A lysine on one helix of the target, a bacterial CRM domain-containing protein, holds its positive charge out toward a cluster of acidic side chains on the binder. Nearby, a strand runs into a glycine-containing loop, and another helix offers a mix of small and charged residues. The binder is a helical miniprotein of 92 residues. Every structure and outcome here is a computed prediction, judged where the two proteins meet, and none is a measurement.

Target: MATEKKVHKYSEVLTSEQKAKLKGLAHHLKPVVQVGSQGFSETVGKEIALALEKHELIKIQLPGNSDADAKKSQEKELNDILPVHSHLVGRIGRSVILYFEKEPGDAKITLKSL

Starting binder: EIEEFLEQLSEGAQITFYIYKDSLEEEFRELKEKGEFSDEIVFEILKDYLEDLQEFMEEYAEGGEISYEDYERVEEIFKEVMEEIYRRLELQ

Folding the sequences together gives this model.
């Protein structure tokens, strides 16, 4: 009788430890998408989704904003356009780190392996 | 001194501190190469990094992974490190 994995339970929220380790893995990545002053257009959202599917862990560059309210608004807008099972790992300066959780059989980076 | 304190933190907190430090230094170097290393731009970047670190370390403290006393100490140390990076690169 073959053993099959029926359902992978995806994380809804990353732990602080998981975020720290993903930041470590992403630290030397170059941004794959640069978001302009026009923000998160449909085209930008598609670029992000494709990059996440391909790379699972990516860095993107946001426009420079010093206003804390603007930063929170950007993060909220970003979260609204992310694919299912994607996470905003954290912000480091003008960069944001994103992670897409694939099923273990397809994943290059799994939360279990962290 | 600083190393001794940082070694007492959880592994995740240590990793995060050094990532923020390295990232800040890289951004300042890039600004200097572009001729954009001005007090106005530098101040805004320092503010961004401090806010990012504070938010992350607060999550750690709320989760019990570091004490609130240690969180305050990390923040003080990071400010000192930020000033040290700025002074070193300003002189170059």
């Amino acid at each position: 009788m073959a053993t099959e994995k029926k359902v992978h339970k995806y994380s809804e929220v990353l732990t602080s430890e998981q975020k720290a380790k993903l930041k470590g893995l992403a630290h030397h990545l170059k941004p794959v998408v640069q978001v302009g002053s026009q923000g998160f257009s449909e085209t930008v959202g598609k670029e992000i989704a494709l990059a996440l599917e391909k790379h699972e862990l990516i860095k993107i560059q946001l426009p420079g904003n010093s206003d804390a309210d603007a930063k929170k608004s950007q993060e909220k807008e970003l979260n609204d356009i992310l694919p299912v099972h994607s996470h905003l790992v954290g912000r480091i300066g003008r960069s944001v780190i994103l992670y897409f959780e694939k099923e273990p059989g397809d994943a290059k980076i799994t939360l279990k392996s962290l | 001194e600083i190393e001794e304190f940082l070694e007492q933190l959880s592994e995740g907190a240590q990793i995060t501190f050094y990532i923020y430090k390295d990232s800040l230094e890289e951004e300042f170097r890039e600004l200097k190469e572009k001729g954009e290393f001005s007090d106005e731009i530098v101040f805004e970047i320092l503010k961004d990094y401090l806010e990012d670190l504070q938010e992350f370390m607060e999550e750690y403290a709320e989760g019990g992974e570091i004490s609130y006393e240690d969180y305050e100490r990390v923040e003080e140390i990071f400010k000192e490190v930020m000033e040290e990076i700025y002074r070193r690169l300003e002189l170059q």

## Candidate 1: D22→P

D22, in the binder's helix 2, only grazes the target's H27. If it becomes proline, the binder is predicted to bind far worse than the starting design. No reliable bound arrangement emerges. Proline lacks a backbone NH and tends to break helices, so the damage is probably to the binder's shape.

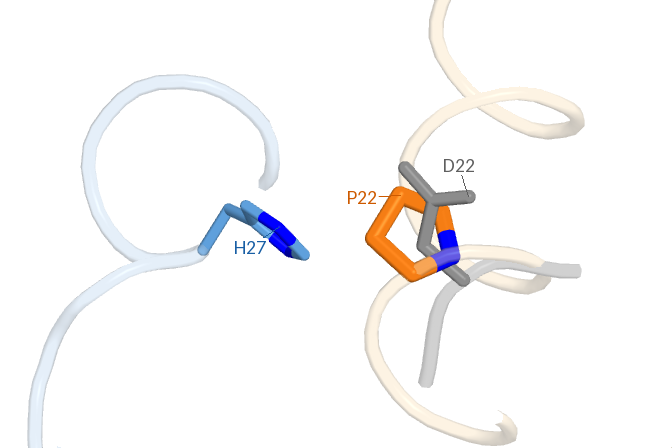
D22→P near the target's H27, with the old side chain in gray, the new one in orange and target residues in blue. Only one of the repeated predictions is pictured each time, with dashes for its possible hydrogen bonds; a bond that most other predictions lack is treated as absent in the text.

## Candidate 2: E51→D

E51, in the binder's helix 3, forms a salt bridge with that lysine, the target's K71. Here's the deal with E51→D: predicted binding is about the same. The shorter aspartate hardly reaches K71, but the binder's D48 and D52 also pair with it, which may make this bridge dispensable. The starting design stays.

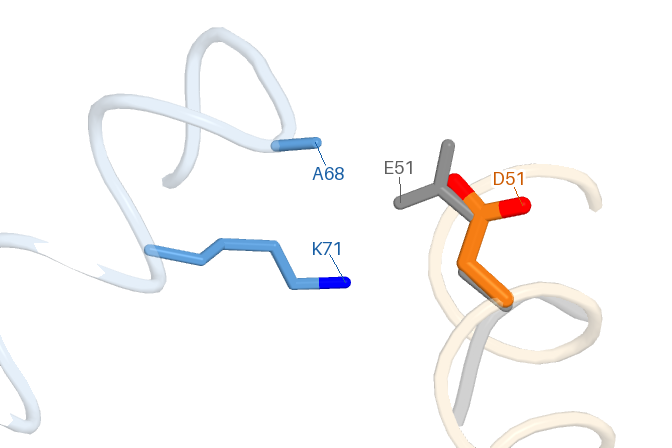
E51→D with the target's A68 and K71.

## Candidate 3: D48→V

Binder D48 salt-bridges the target's K71 from one turn earlier in the helix. For the D48→V variant, the predicted strength of binding shrinks, and the binder's placement becomes uncertain. Valine cannot pair with a charge, and this bridge seems to matter more than its neighbor.

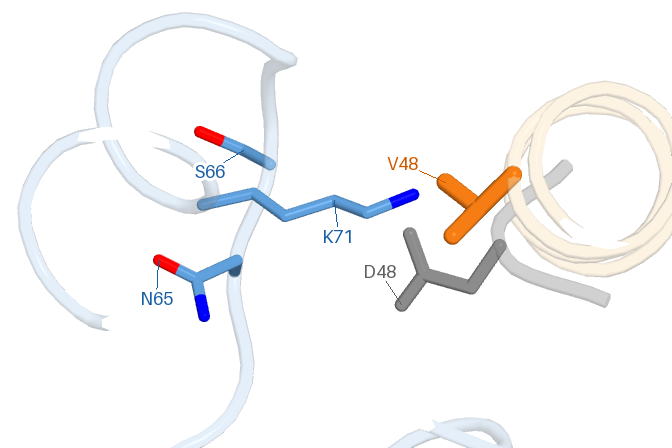
D48→V with the target's N65, S66 and K71.

## Candidate 4: I15→R

I15, in the binder's helix 2, brushes the target's A20. Predicted binding with I15→R worsens sharply. There is no trustworthy complex to inspect, but a long, positive side chain plausibly fits poorly near the target's K21.

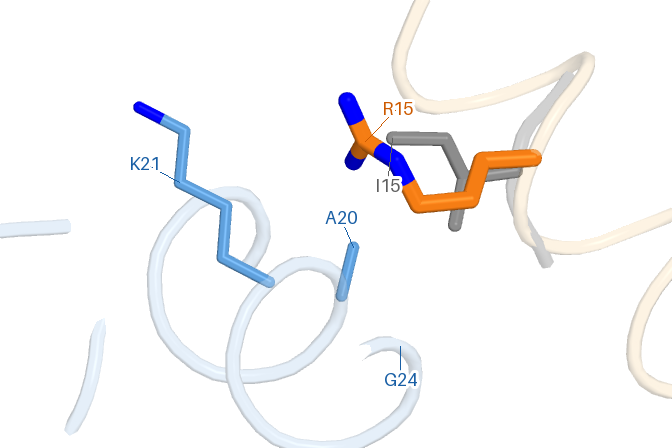
I15→R with the target's A20, K21 and G24.

## Candidate 5: G63→E

G63, late in the binder's helix 3, makes no lasting contact with the target. If it becomes glutamate, the binder is expected to bind better.

E63 rests against the target's S16 and hydrogen-bonds to both its side chain and its backbone. S16 lies at the start of a helix, where exposed backbone NH groups welcome a carboxylate, which likely explains the gain. Binder F56 also settles against S16, and binder Y60 gains a hydrogen bond to the target's E17. This is now the best design so far.

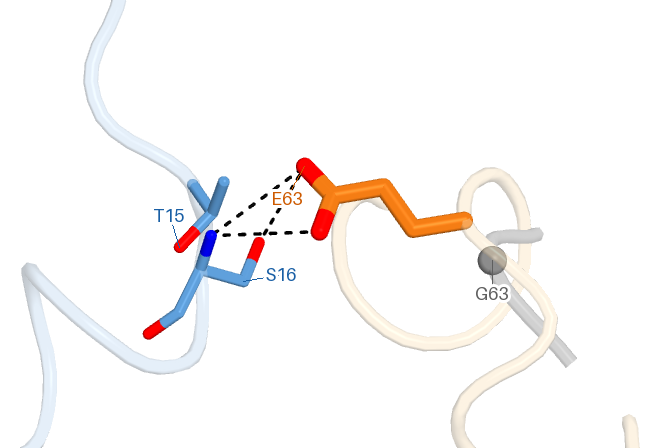
G63→E with the target's T15 and S16.

## Candidate 6: E55→D

In that design, E55 of the binder's helix 3 sits near the target's like-charged E75. The E55→D variant is predicted to bind about as well as the best design so far. Aspartate draws back from the target, and any relief from repulsion seems too small to count. E55 stays.

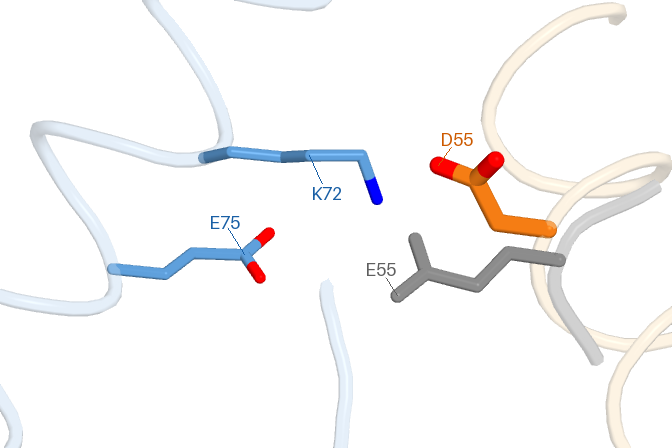
E55→D with the target's K72 and E75.

## Candidate 7: Y49→S

Y49, in the binder's helix 3, lies against the target's I92 and G93. With Y49→S, the computed strength of binding drops steeply.

Serine hydrogen-bonds to the backbone of G93, but binder D52 loses its own bond there and other contacts shift. Glycine leaves a flat surface that a ring can cover, and a small polar group is probably a poor replacement.

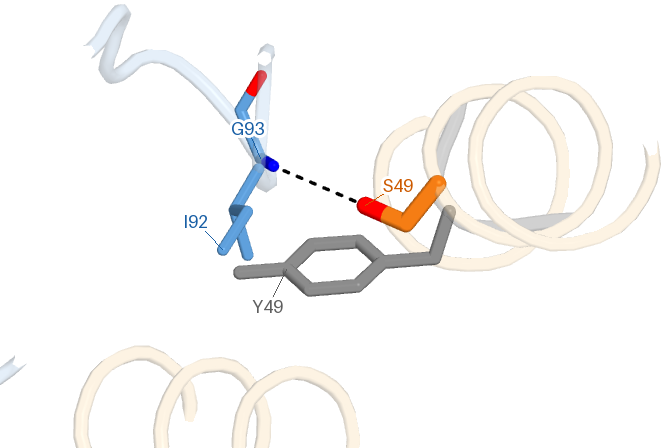
Y49→S with the target's I92 and G93.

## Candidate 8: E44→D

E44, in the binder's helix 3, now makes only glancing contact with the target's S66. Predicted binding with E44→D holds. Even that contact fades, suggesting that this edge contributes little. The substitution is not kept.

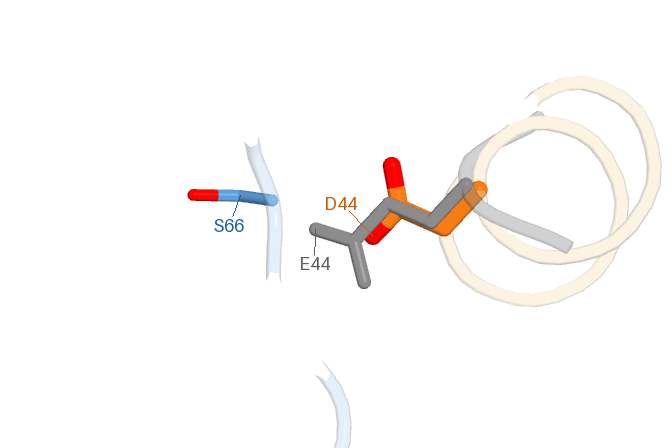
E44→D with the target's S66.

## Candidate 9: G12→S

G12, early in the binder's helix 2, skims the target's E17 and A20. If serine takes its place, the binder is expected to bind equally well. Serine skims the same residues, so there appears to be room for a small side chain but no reward. Glycine stays.

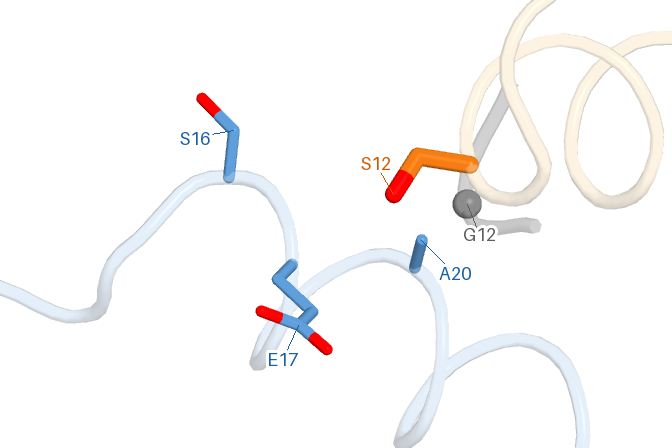
G12→S with the target's S16, E17 and A20.

## Candidate 10: G12→F and K47→L

The same glycine becomes phenylalanine, while K47 in the binder's helix 3, which hydrogen-bonds to the backbone of the target's S66, becomes leucine. Here's the deal with this pair: it is predicted to bind far worse.

F12 presses against the target's E17, A20 and K21, while L47 loses touch with the target. The ring may crowd the two helices, or the lost hydrogen bond may matter. Neither substitution is tested alone, so the cause stays open.

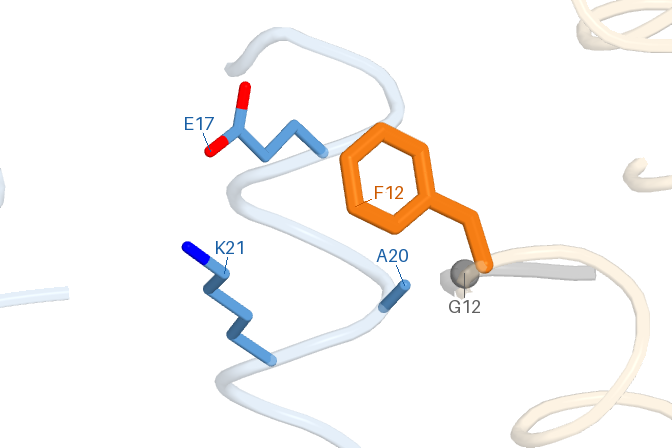
G12→F with the target's E17, A20 and K21.

## Candidate 11: A13→I

A13, in the binder's helix 2, has no regular partner on the target. For the A13→I variant, the modelled strength of binding grows.

Isoleucine has no such partner either, so its own contacts don't explain the result. Its neighbors do change: binder E11 salt-bridges the target's K21, I15 leans on the same lysine, and the backbone of G12 hydrogen-bonds to the target's E17. Some helix 3 contacts are lost. The larger side chain may reseat helix 2 through packing within the binder. A13→I joins G63→E in the best design so far.

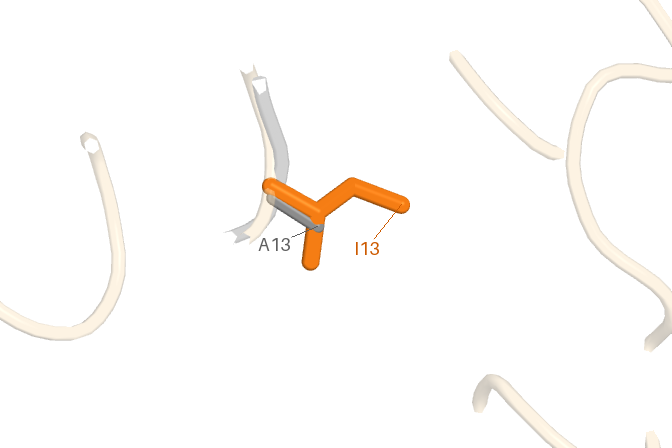
A13→I, with no target residue close enough to be drawn.

## Candidate 12: Y49→F and E55→D

Binder Y49 now rests on the target's G93, while binder E55 salt-bridges the target's K72 and remains near E75. Predicted binding with Y49→F and E55→D together worsens.

F49 covers both I92 and G93, but D55 scarcely reaches K72, and binder I15 and I19 lose contacts with the target's K21 and I92, respectively. E55→D was neutral earlier, but it had no salt bridge to lose then, so the missing tyrosine hydroxyl cannot simply be blamed.

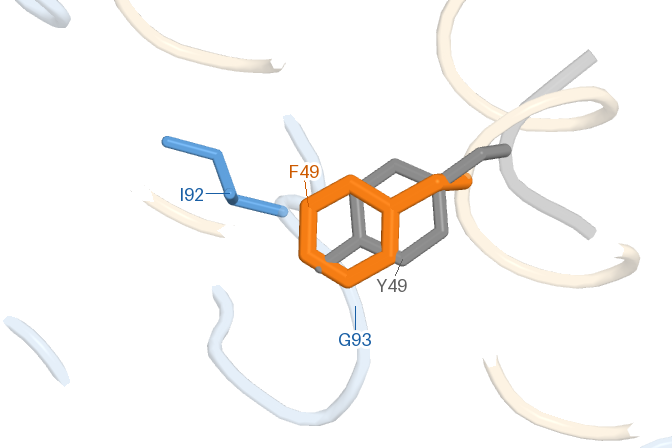
Y49→F with the target's I92 and G93.

## Candidate 13: D48→Y

Binder D48 still pairs with the target's K71. If it becomes tyrosine, the binder is predicted to bind worse.

Tyrosine lies against the target's K71 and G93 and hydrogen-bonds to R91 and the G93 backbone. Like valine, though, it gives up the salt bridge. Together the two variants suggest that this position needs its negative charge more than extra contacts.

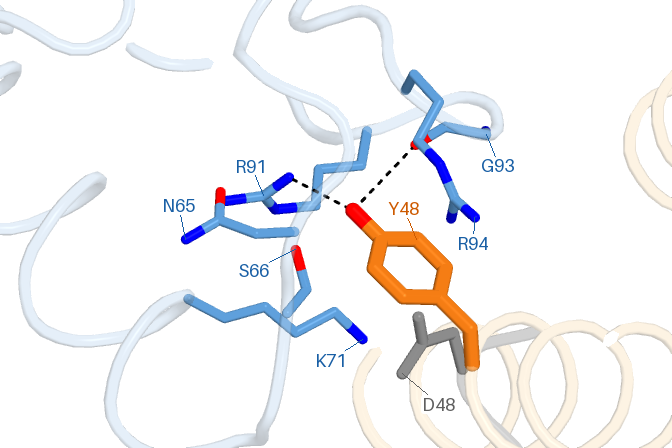
D48→Y with the target's N65, S66, K71, R91, G93 and R94.

## Candidate 14: T16→L and I19→V

In the binder's helix 2, T16 lightly touches the target's A20 and K23, and I19 sits against K23, H27 and I92. The variant with T16→L and I19→V is predicted to bind better.

L16 nestles against A20 and K23, while V19 keeps H27 and I92 but releases K23. Binder D22 also closes on H27. Leucine suits both a helix and the nonpolar surface of an alanine and a lysine stem, and the smaller valine may make room, though neither can take sole credit. Both enter the best design so far.

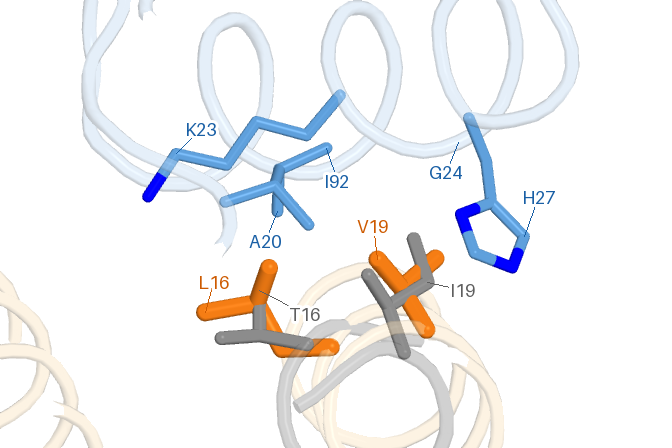
T16→L and I19→V with the target's A20, K23, G24, H27 and I92.

## Candidate 15: L16→F

The binder's new L16, seated on the target's A20 and K23, becomes phenylalanine. For this variant, the predicted strength of binding shrinks. The ring loses A20 and only brushes K23, so it is probably the wrong shape for the spot that leucine fills. Leucine stays.

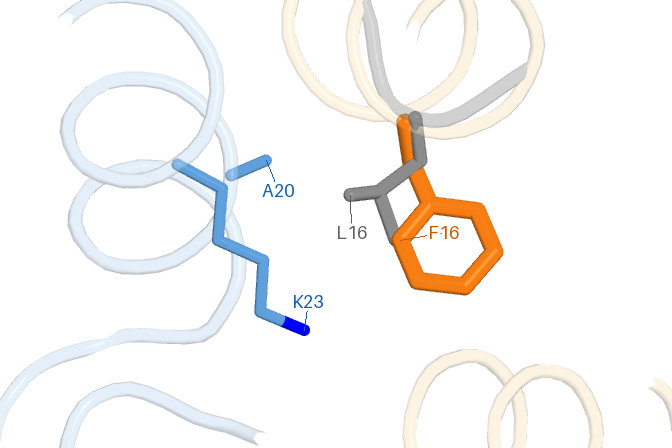
L16→F with the target's A20 and K23.

## Candidate 16: F56→M

F56, in the binder's helix 3, rests on the target's S16 and A20. Predicted binding with F56→M improves.

Methionine keeps both contacts and adds the target's K19. Binder Y20 regains contact with the target's I92, though L16 loses K23. A flexible chain likely follows this helical surface better than a rigid ring does, and the substitution is kept.

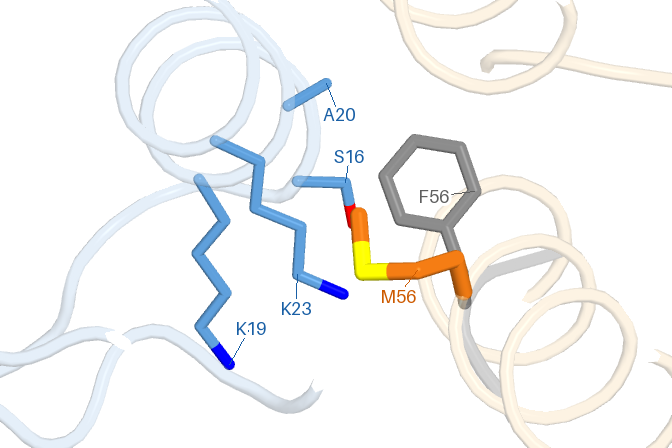
F56→M with the target's S16, K19, A20 and K23.

## What this target wants

Candidate 16 is the best design overall, carrying A13→I, T16→L, I19→V, F56→M and G63→E. It is predicted to bind far better than the starting design, and its interface is modelled with confidence.

Final binder: EIEEFLEQLSEGIQILFYVYKDSLEEEFRELKEKGEFSDEIVFEILKDYLEDLQEMMEEYAEEGEISYEDYERVEEIFKEVMEEIYRRLELQ

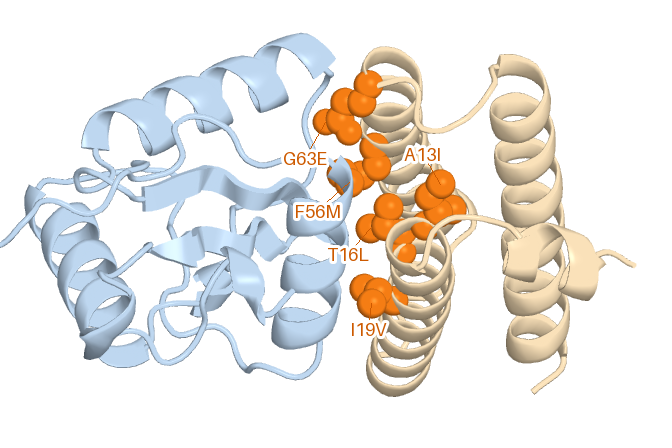
The final complex, with the target in pale blue, the binder in pale orange and side chains that differ from the start as orange spheres.

The predictions favor acidic side chains at two anchors: binder D48 against the target's K71, and binder E63 at the start of the target's S16 helix. Binder E11, E27 and E59 add salt bridges to the target's K21, R94 and K19, though none is tested directly.

Between the anchors, they favor aliphatic side chains, with binder L16 and M56 around the target's A20 and binder V19 against H27 and I92. Binder position 49 does best with tyrosine over the target's G93, and isoleucine at 13 appears to help indirectly. Binder positions 44 and 51 tolerate a shorter acid, as 55 does when it has no salt bridge to lose, and 12 accepts glycine or serine.

In the binder, the predictions argue against proline at 22, arginine at 15, serine at 49, an uncharged residue at 48 and phenylalanine at 16 or 56. Extra contacts alone do not ensure better predicted binding, because charge and shape have to suit the spot.